# Mutating a minibinder against a vacuolar protein sorting-associated protein 16-like target

The target was vacuolar protein sorting-associated protein 16 like, from Dissostichus eleginoides.

Target sequence: MSFITANWNPLGEAFYRSWKSGPVVQVGWTVSDELLLVQEDGSVLIYDVFGTFKRHFSMGQEVVQSQVLEAQVFHSPYGTGVAIVTGSSRFTLATNIDDLKLRRLPEVPGLGPQSGSIVHMSVSFSYKYLALFTETGHLWDRPLHLQVSDQLGA

Starting binder sequence: MRRRIILELSGALSDELKILVERRFQAAAAAADPDGDYDFSLSMAEVYDEDDDDDDPEYLVSLYARKDGNVYRVASKTFTKDELKRKFQ

Modelled complex:
């Protein structure tokens, strides 16, 4: 059984919640100070700072079968984003959780069974690069091209 | 007993297609919760392949059940634009 603890509120109280929704791969913050949880089945759940559920979305149907190995919540001028990598070494990117347009990224060149599992993923602070680290010590990085569609108007 | 599904949309569907999607998932909601203990909601995302910038997106629709702040994915399905135009099978 896992917990989500609500952090300090203005009244100086901590909040606790018994977690039963499924395994969590990553926790992060949205630009609106919400808790964002990425689960192994690709579900993304968003709670306010008091632990009240707000909304959900999925990072992909195929992710349910492959499961999320690593996830990162990041921030850019376009909003809060989520990047995941799966057990099949596939990537999916949500550039703005408030306008859900999921982008499937191509496989990492040269990453194969001999590299072992992905054990860490990081989006650079500038949001322009993605790094992967494997259990065999192999490191990949690549540019993230956060395209802003004309519909977003940024 | 019919479940109320609260649609939480991140993209556009015509009102006609919203009704069809809701009807598709009503049976799944009822099967997942015969006693009526859960609230249900739908979400939708547009899905693009990075290598294919000319294609229309696919649409990922997911049904979730919620009880006491815990949220469970009941079903997900990705639809092509053509499938949405022709209604669900």

All structures and binding effects described here were computed, and none was measured.

## Y to G at position 64

The binder's Y64, in strand 3, packed against the target's S43 and H56 and hydrogen-bonded to that serine and the F57 backbone. The mutation to G was predicted to weaken binding severely, and the starting design remained the current lead. No reliable pose emerged. Glycine probably both emptied an important site and loosened the strand.

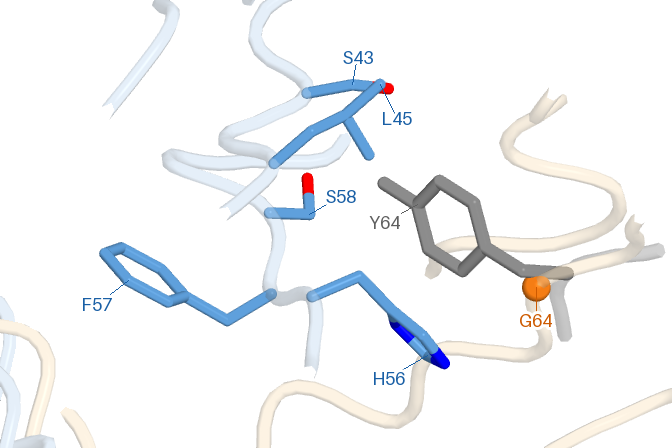
Y to G at position 64, overlaid on the earlier pose near target S43, H56 and F57, with the old side chain gray, the new residue orange and target residues blue. These views use one predicted model apiece and draw its polar contacts as dashes; the discussion ignores those that don't recur across predictions.

## E to W at position 46

In strand 2, the binder's E46 formed backbone hydrogen bonds with the target's L100 and L102 and rested against K101. With W here, predicted affinity was essentially unchanged, and the mutation was not kept. Tryptophan made the same contacts, suggesting that the main chain mattered more than the side chain.

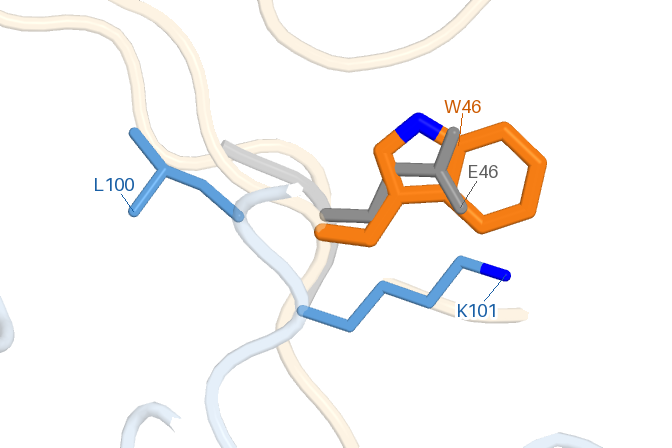
E to W at position 46, beside target L100 and K101.

## S to N at position 43, E to A at 58 and L to K at 60

The binder's S43 touched and hydrogen-bonded to target H56, its E58 formed a salt bridge with target R104, and its L60 lay against target S58, G60 and Q61. This design underperformed badly in silico and was dropped. It could not be placed on the target with confidence. Crowding near H56, the missing salt bridge or a charge replacing leucine could each have contributed.

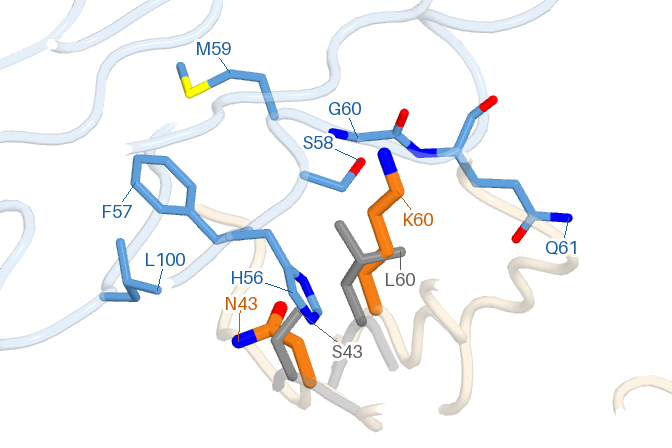
S to N at position 43 and L to K at 60, overlaid on the earlier pose near target H56, S58, G60 and Q61.

## Y to G at position 48

The binder's Y48, in strand 2, leaned on target K101 and paired through its backbone with L102 and R104. The glycine design ranked far lower and was discarded. Its pose was uncertain. Glycine can make the same backbone bonds, but its flexibility may have left the strand poorly organized for pairing.

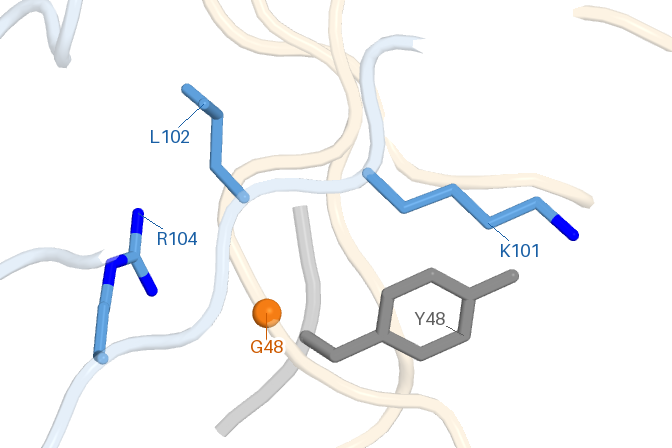
Y to G at position 48, overlaid on the earlier pose near target K101, L102 and R104.

## A to D at position 45

The small A45 of binder strand 2 nestled against the target's L100 and L102. The predicted effect of D was negative, so alanine stayed. The pose shifted, D45 touched only L100, and the neighboring binder E46 lost its backbone bond to that residue. A carboxylate was probably costly to bury against leucines.

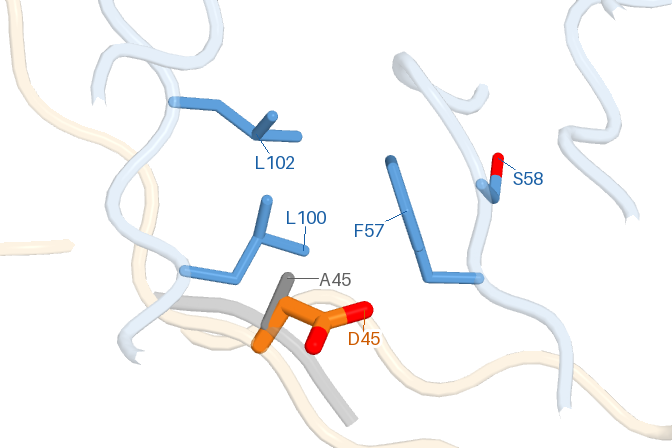
A to D at position 45, near target L100 and L102.

## E to N at position 8, Y to L at 48 and R to F at 66

The binder's E8 only grazed target R55 and H56. Its Y48 contacted target K101 and paired with L102 and R104, while its R66 lay against target F53. The combination greatly outperformed the starting design in silico and became the current lead, carrying all three mutations forward.

N8 had no consistent target contact in this model. L48 gave up K101 but preserved the backbone pairing, so tyrosine itself was dispensable. F66 packed on target F53, plausibly a better match for that ring than charged arginine. The binder's S41 also gained contacts with target H56, and its S43 with F57, although its Y64 and N70 lost some. No single mutation could be given the credit.

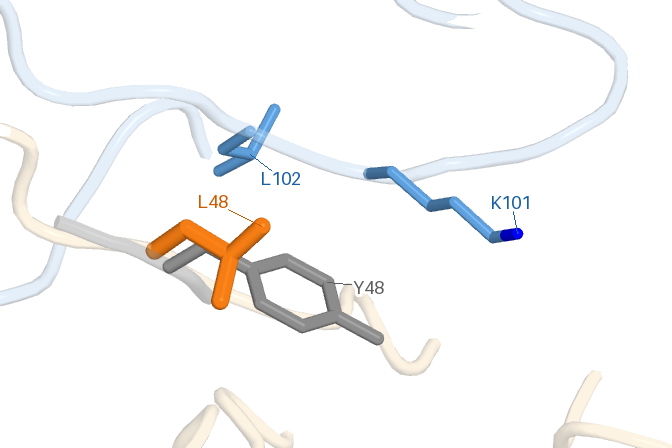
Y to L at position 48, beside target K101 and L102.

## L to S at position 60

In strand 3, the binder's L60 covered target S58, G60 and Q61. Predicted affinity fell with serine, and the current lead was retained. The new side chain hydrogen-bonded to the target's Q61 backbone, but this apparently did not repay the loss of leucine's broad nonpolar contact.

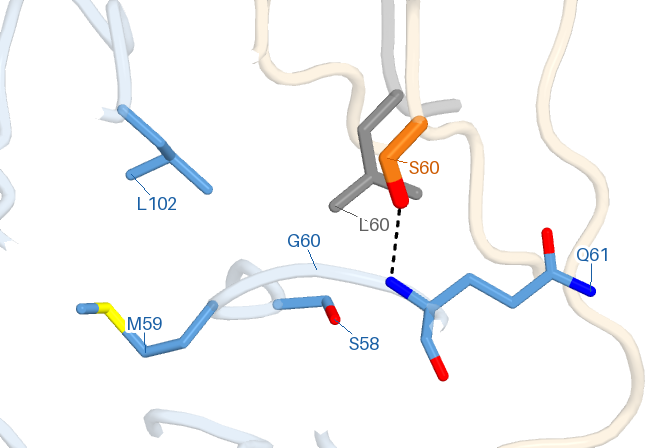
L to S at position 60, near target S58, G60 and Q61.

## N to D at position 70

The binder's N70, in strand 4, barely reached target S18, K20 and S21. The aspartate design ranked about level with the current lead and was not adopted. D70 settled against target K20 without forming a salt bridge, so proximity to an opposite charge brought no evident benefit.

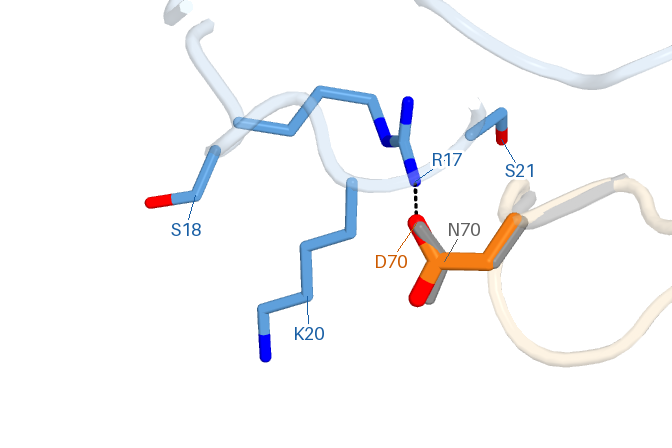
N to D at position 70, near target S18, K20 and S21.

## L to V at position 42

The binder's L42, in strand 2, only brushed target H56. Valine was predicted to strengthen binding, and this design became the current lead.

V42 hardly touched H56 either. However, the pose shifted, bringing the binder's I6 against target F53, K54 and R55, while its S41 lost some contact with H56 and its L60 left Q61. The benefit was probably indirect: valine favors strands and may have changed how the sheet sat on the target.

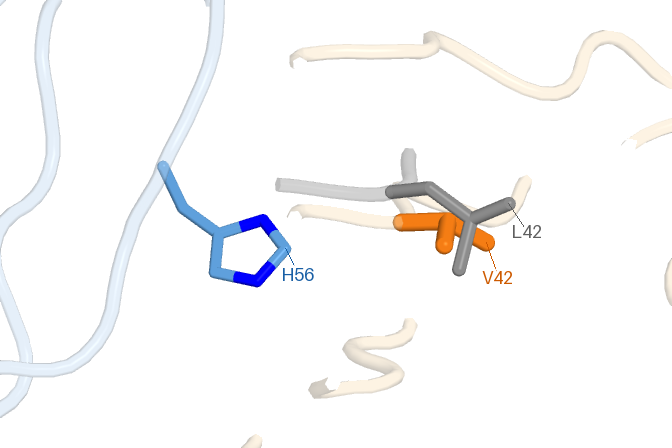
L to V at position 42, near target H56, with the earlier binder overlaid on the new pose.

## V to L at position 47

The binder's V47, in strand 2, packed against target L102. Leucine left predicted affinity about where it was and was not kept. It met the same L102, and the adjacent binder L48 picked up target R103. Either nonpolar side chain seemed adequate.

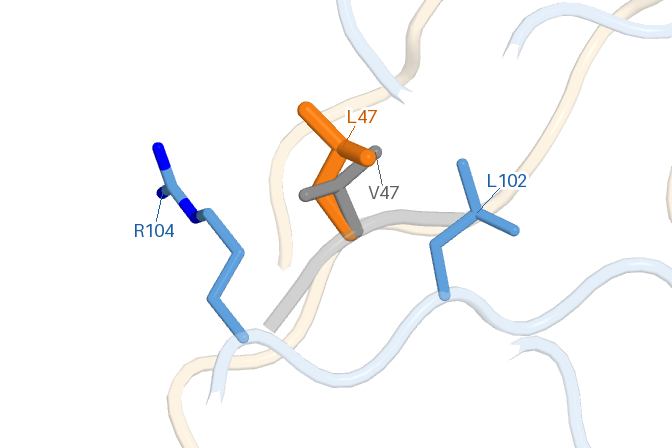
V to L at position 47, near target L102 and R104.

## I to E at position 19

The binder's I19, in helix 1, had no lasting contact with the target. The predicted effect of glutamate was neutral, and the current lead stood. E19 also stayed clear of the target, which probably explained the tolerance, although the binder's A28 lost touch with target W8.

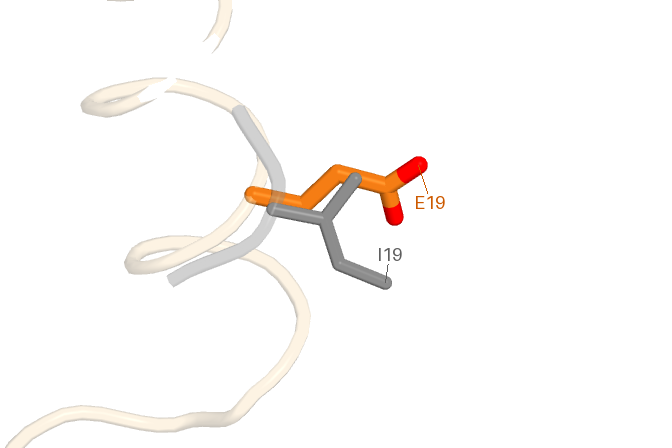
I to E at position 19, with no target residue close enough to draw.

## K to I at position 77

In strand 4, the binder's K77 made only glancing contact with target L11 and Q61. The isoleucine design ranked lower and was set aside. I77 found no stable partner, the pose moved, and the binder's I6 came away from target F53, K54 and R55. That loss may have mattered, though the local contacts did not explain the movement.

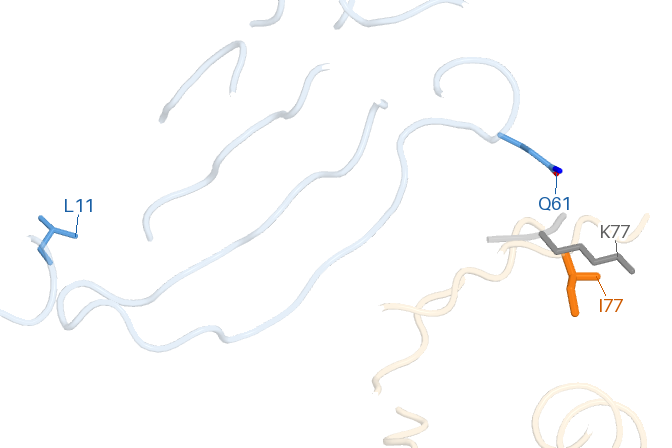
K to I at position 77, near target L11 and Q61.

## A to H at position 65, S to L at 76 and F to W at 79

The binder's A65 packed against target W19, its S76 skimmed target L11 and Q61, and its F79 rested on L11. Predicted affinity fell sharply, and none of the mutations was retained. The design had no dependable pose. Each replacement was larger than the original, so overcrowding was plausible, but the responsible position could not be identified.

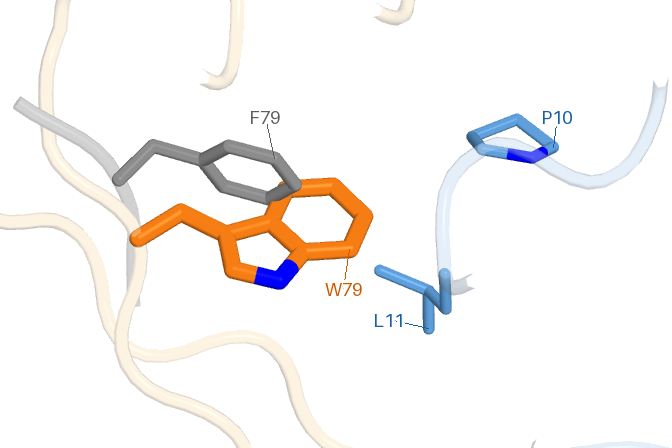
F to W at position 79, overlaid on the earlier pose near target P10 and L11.

## V to I at position 42, D to V at 51 and R to L at 73

The binder's V42 lightly touched target H56, and its loop residue D51 lay against target P106. Its R73 formed a salt bridge with target D41, packed on V64 and made a backbone bond with K20. Together the mutations were predicted to weaken binding greatly, so the current lead was unchanged.

I42 and V51 made the same contacts as their predecessors. L73 kept the backbone bond and reached target Y16, but lost D41 and V64. The binder's I6 also lost its target contacts. The broken salt bridge was a reasonable suspect, though its effect was not isolated.

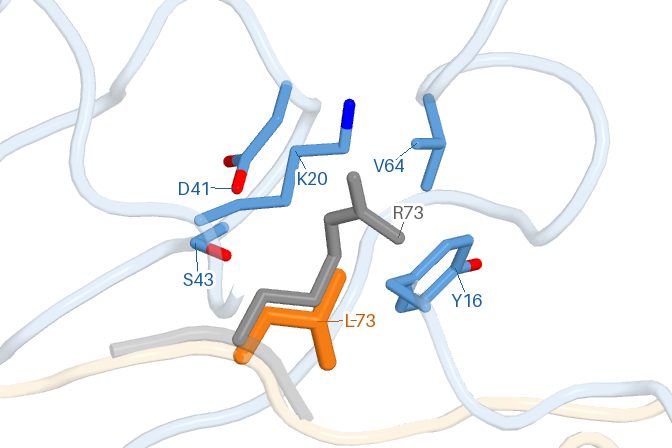
R to L at position 73, near target Y16, K20, D41 and V64.

## L to R at position 20

The binder's L20, in helix 1, did not consistently touch the target. With arginine the design performed about the same in silico and was not carried forward. The new side chain also lay outside the interface, where a charge was apparently tolerated.

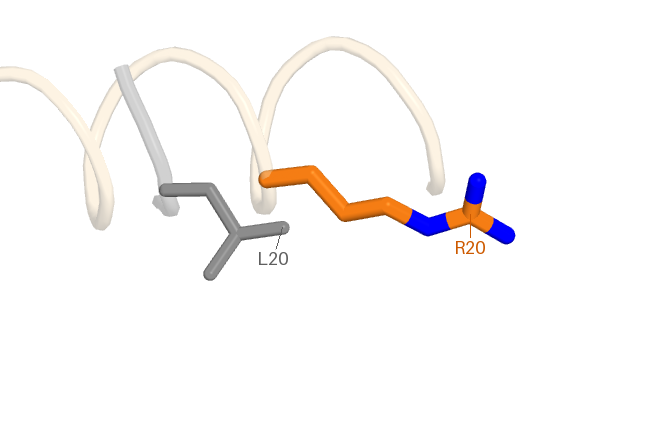
L to R at position 20, with no target residue near enough to show.

## A to S at position 28, A to E at 31 and V to T at 74

The binder's A28 and A31, in helix 1, both packed against target W8, while its V74 in strand 4 met target F15 and W19. The predicted effect was negative, and the original residues stayed. None of the replacements held a steady target contact, and the binder's V71 lost target L45 and F53. Polar groups probably suited these aromatic surfaces poorly, although the individual costs were unknown.

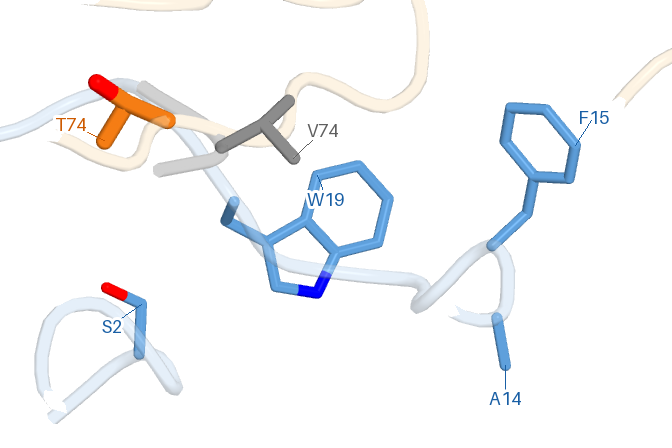
V to T at position 74, near target F15 and W19.

## E to M at position 46

The binder's E46 still paired with the backbone of target L100 and L102 and lay against K101. Methionine made no appreciable difference to predicted affinity and was not adopted. Like tryptophan, it preserved these contacts, again suggesting that the negative charge was unnecessary.

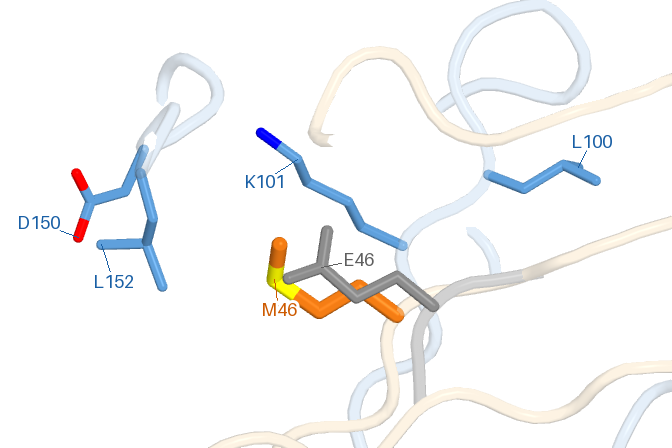
E to M at position 46, beside target L100 and K101.

## The resulting design

The best design carried E to N at position 8, L to V at 42, Y to L at 48 and R to F at 66. It ranked far higher than the start, and its interface was predicted with confidence.

Final binder sequence: MRRRIILNLSGALSDELKILVERRFQAAAAAADPDGDYDFSVSMAEVLDEDDDDDDPEYLVSLYAFKDGNVYRVASKTFTKDELKRKFQ

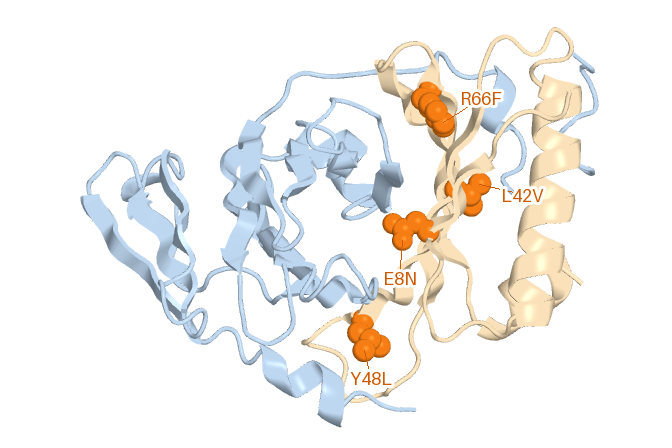
The final complex, with the target pale blue, the binder pale orange and the side chains that differ from the start shown as orange spheres.

## What the predictions favored for this target

The predictions favored a binder strand paired through positions 46 and 48 with the target's L100, L102 and R104. Position 46 accepted E, W or M, whereas 48 accommodated Y or L but not G. Beside them, small nonpolar A suited position 45, and V or L suited 47. The binder's E50 extended the modelled interface through salt bridges to target R103 and R142.

Around target F53 and H56, the best design used binder I6 and F66 for packing, S41 and S43 for hydrogen bonds, and Y64 for both. Leucine was preferred to serine at binder position 60, and valine to leucine at 42. Binder A28, A31, A65, V74 and F79 supplied nonpolar contact with target W8, L11, F15 and W19, while binder R73 paired with target D41. Support for these last six positions came from grouped mutations and was less specific.

The predictions argued against glycine at binder positions 48 and 64, aspartate at 45 and isoleucine at 77. More tentatively, they disfavored polar groups facing the target's aromatic residues, several enlargements at once near its L11 and W19, and loss of the salt bridge to D41. Binder positions 19, 20 and 70 tolerated charged replacements without a predicted gain.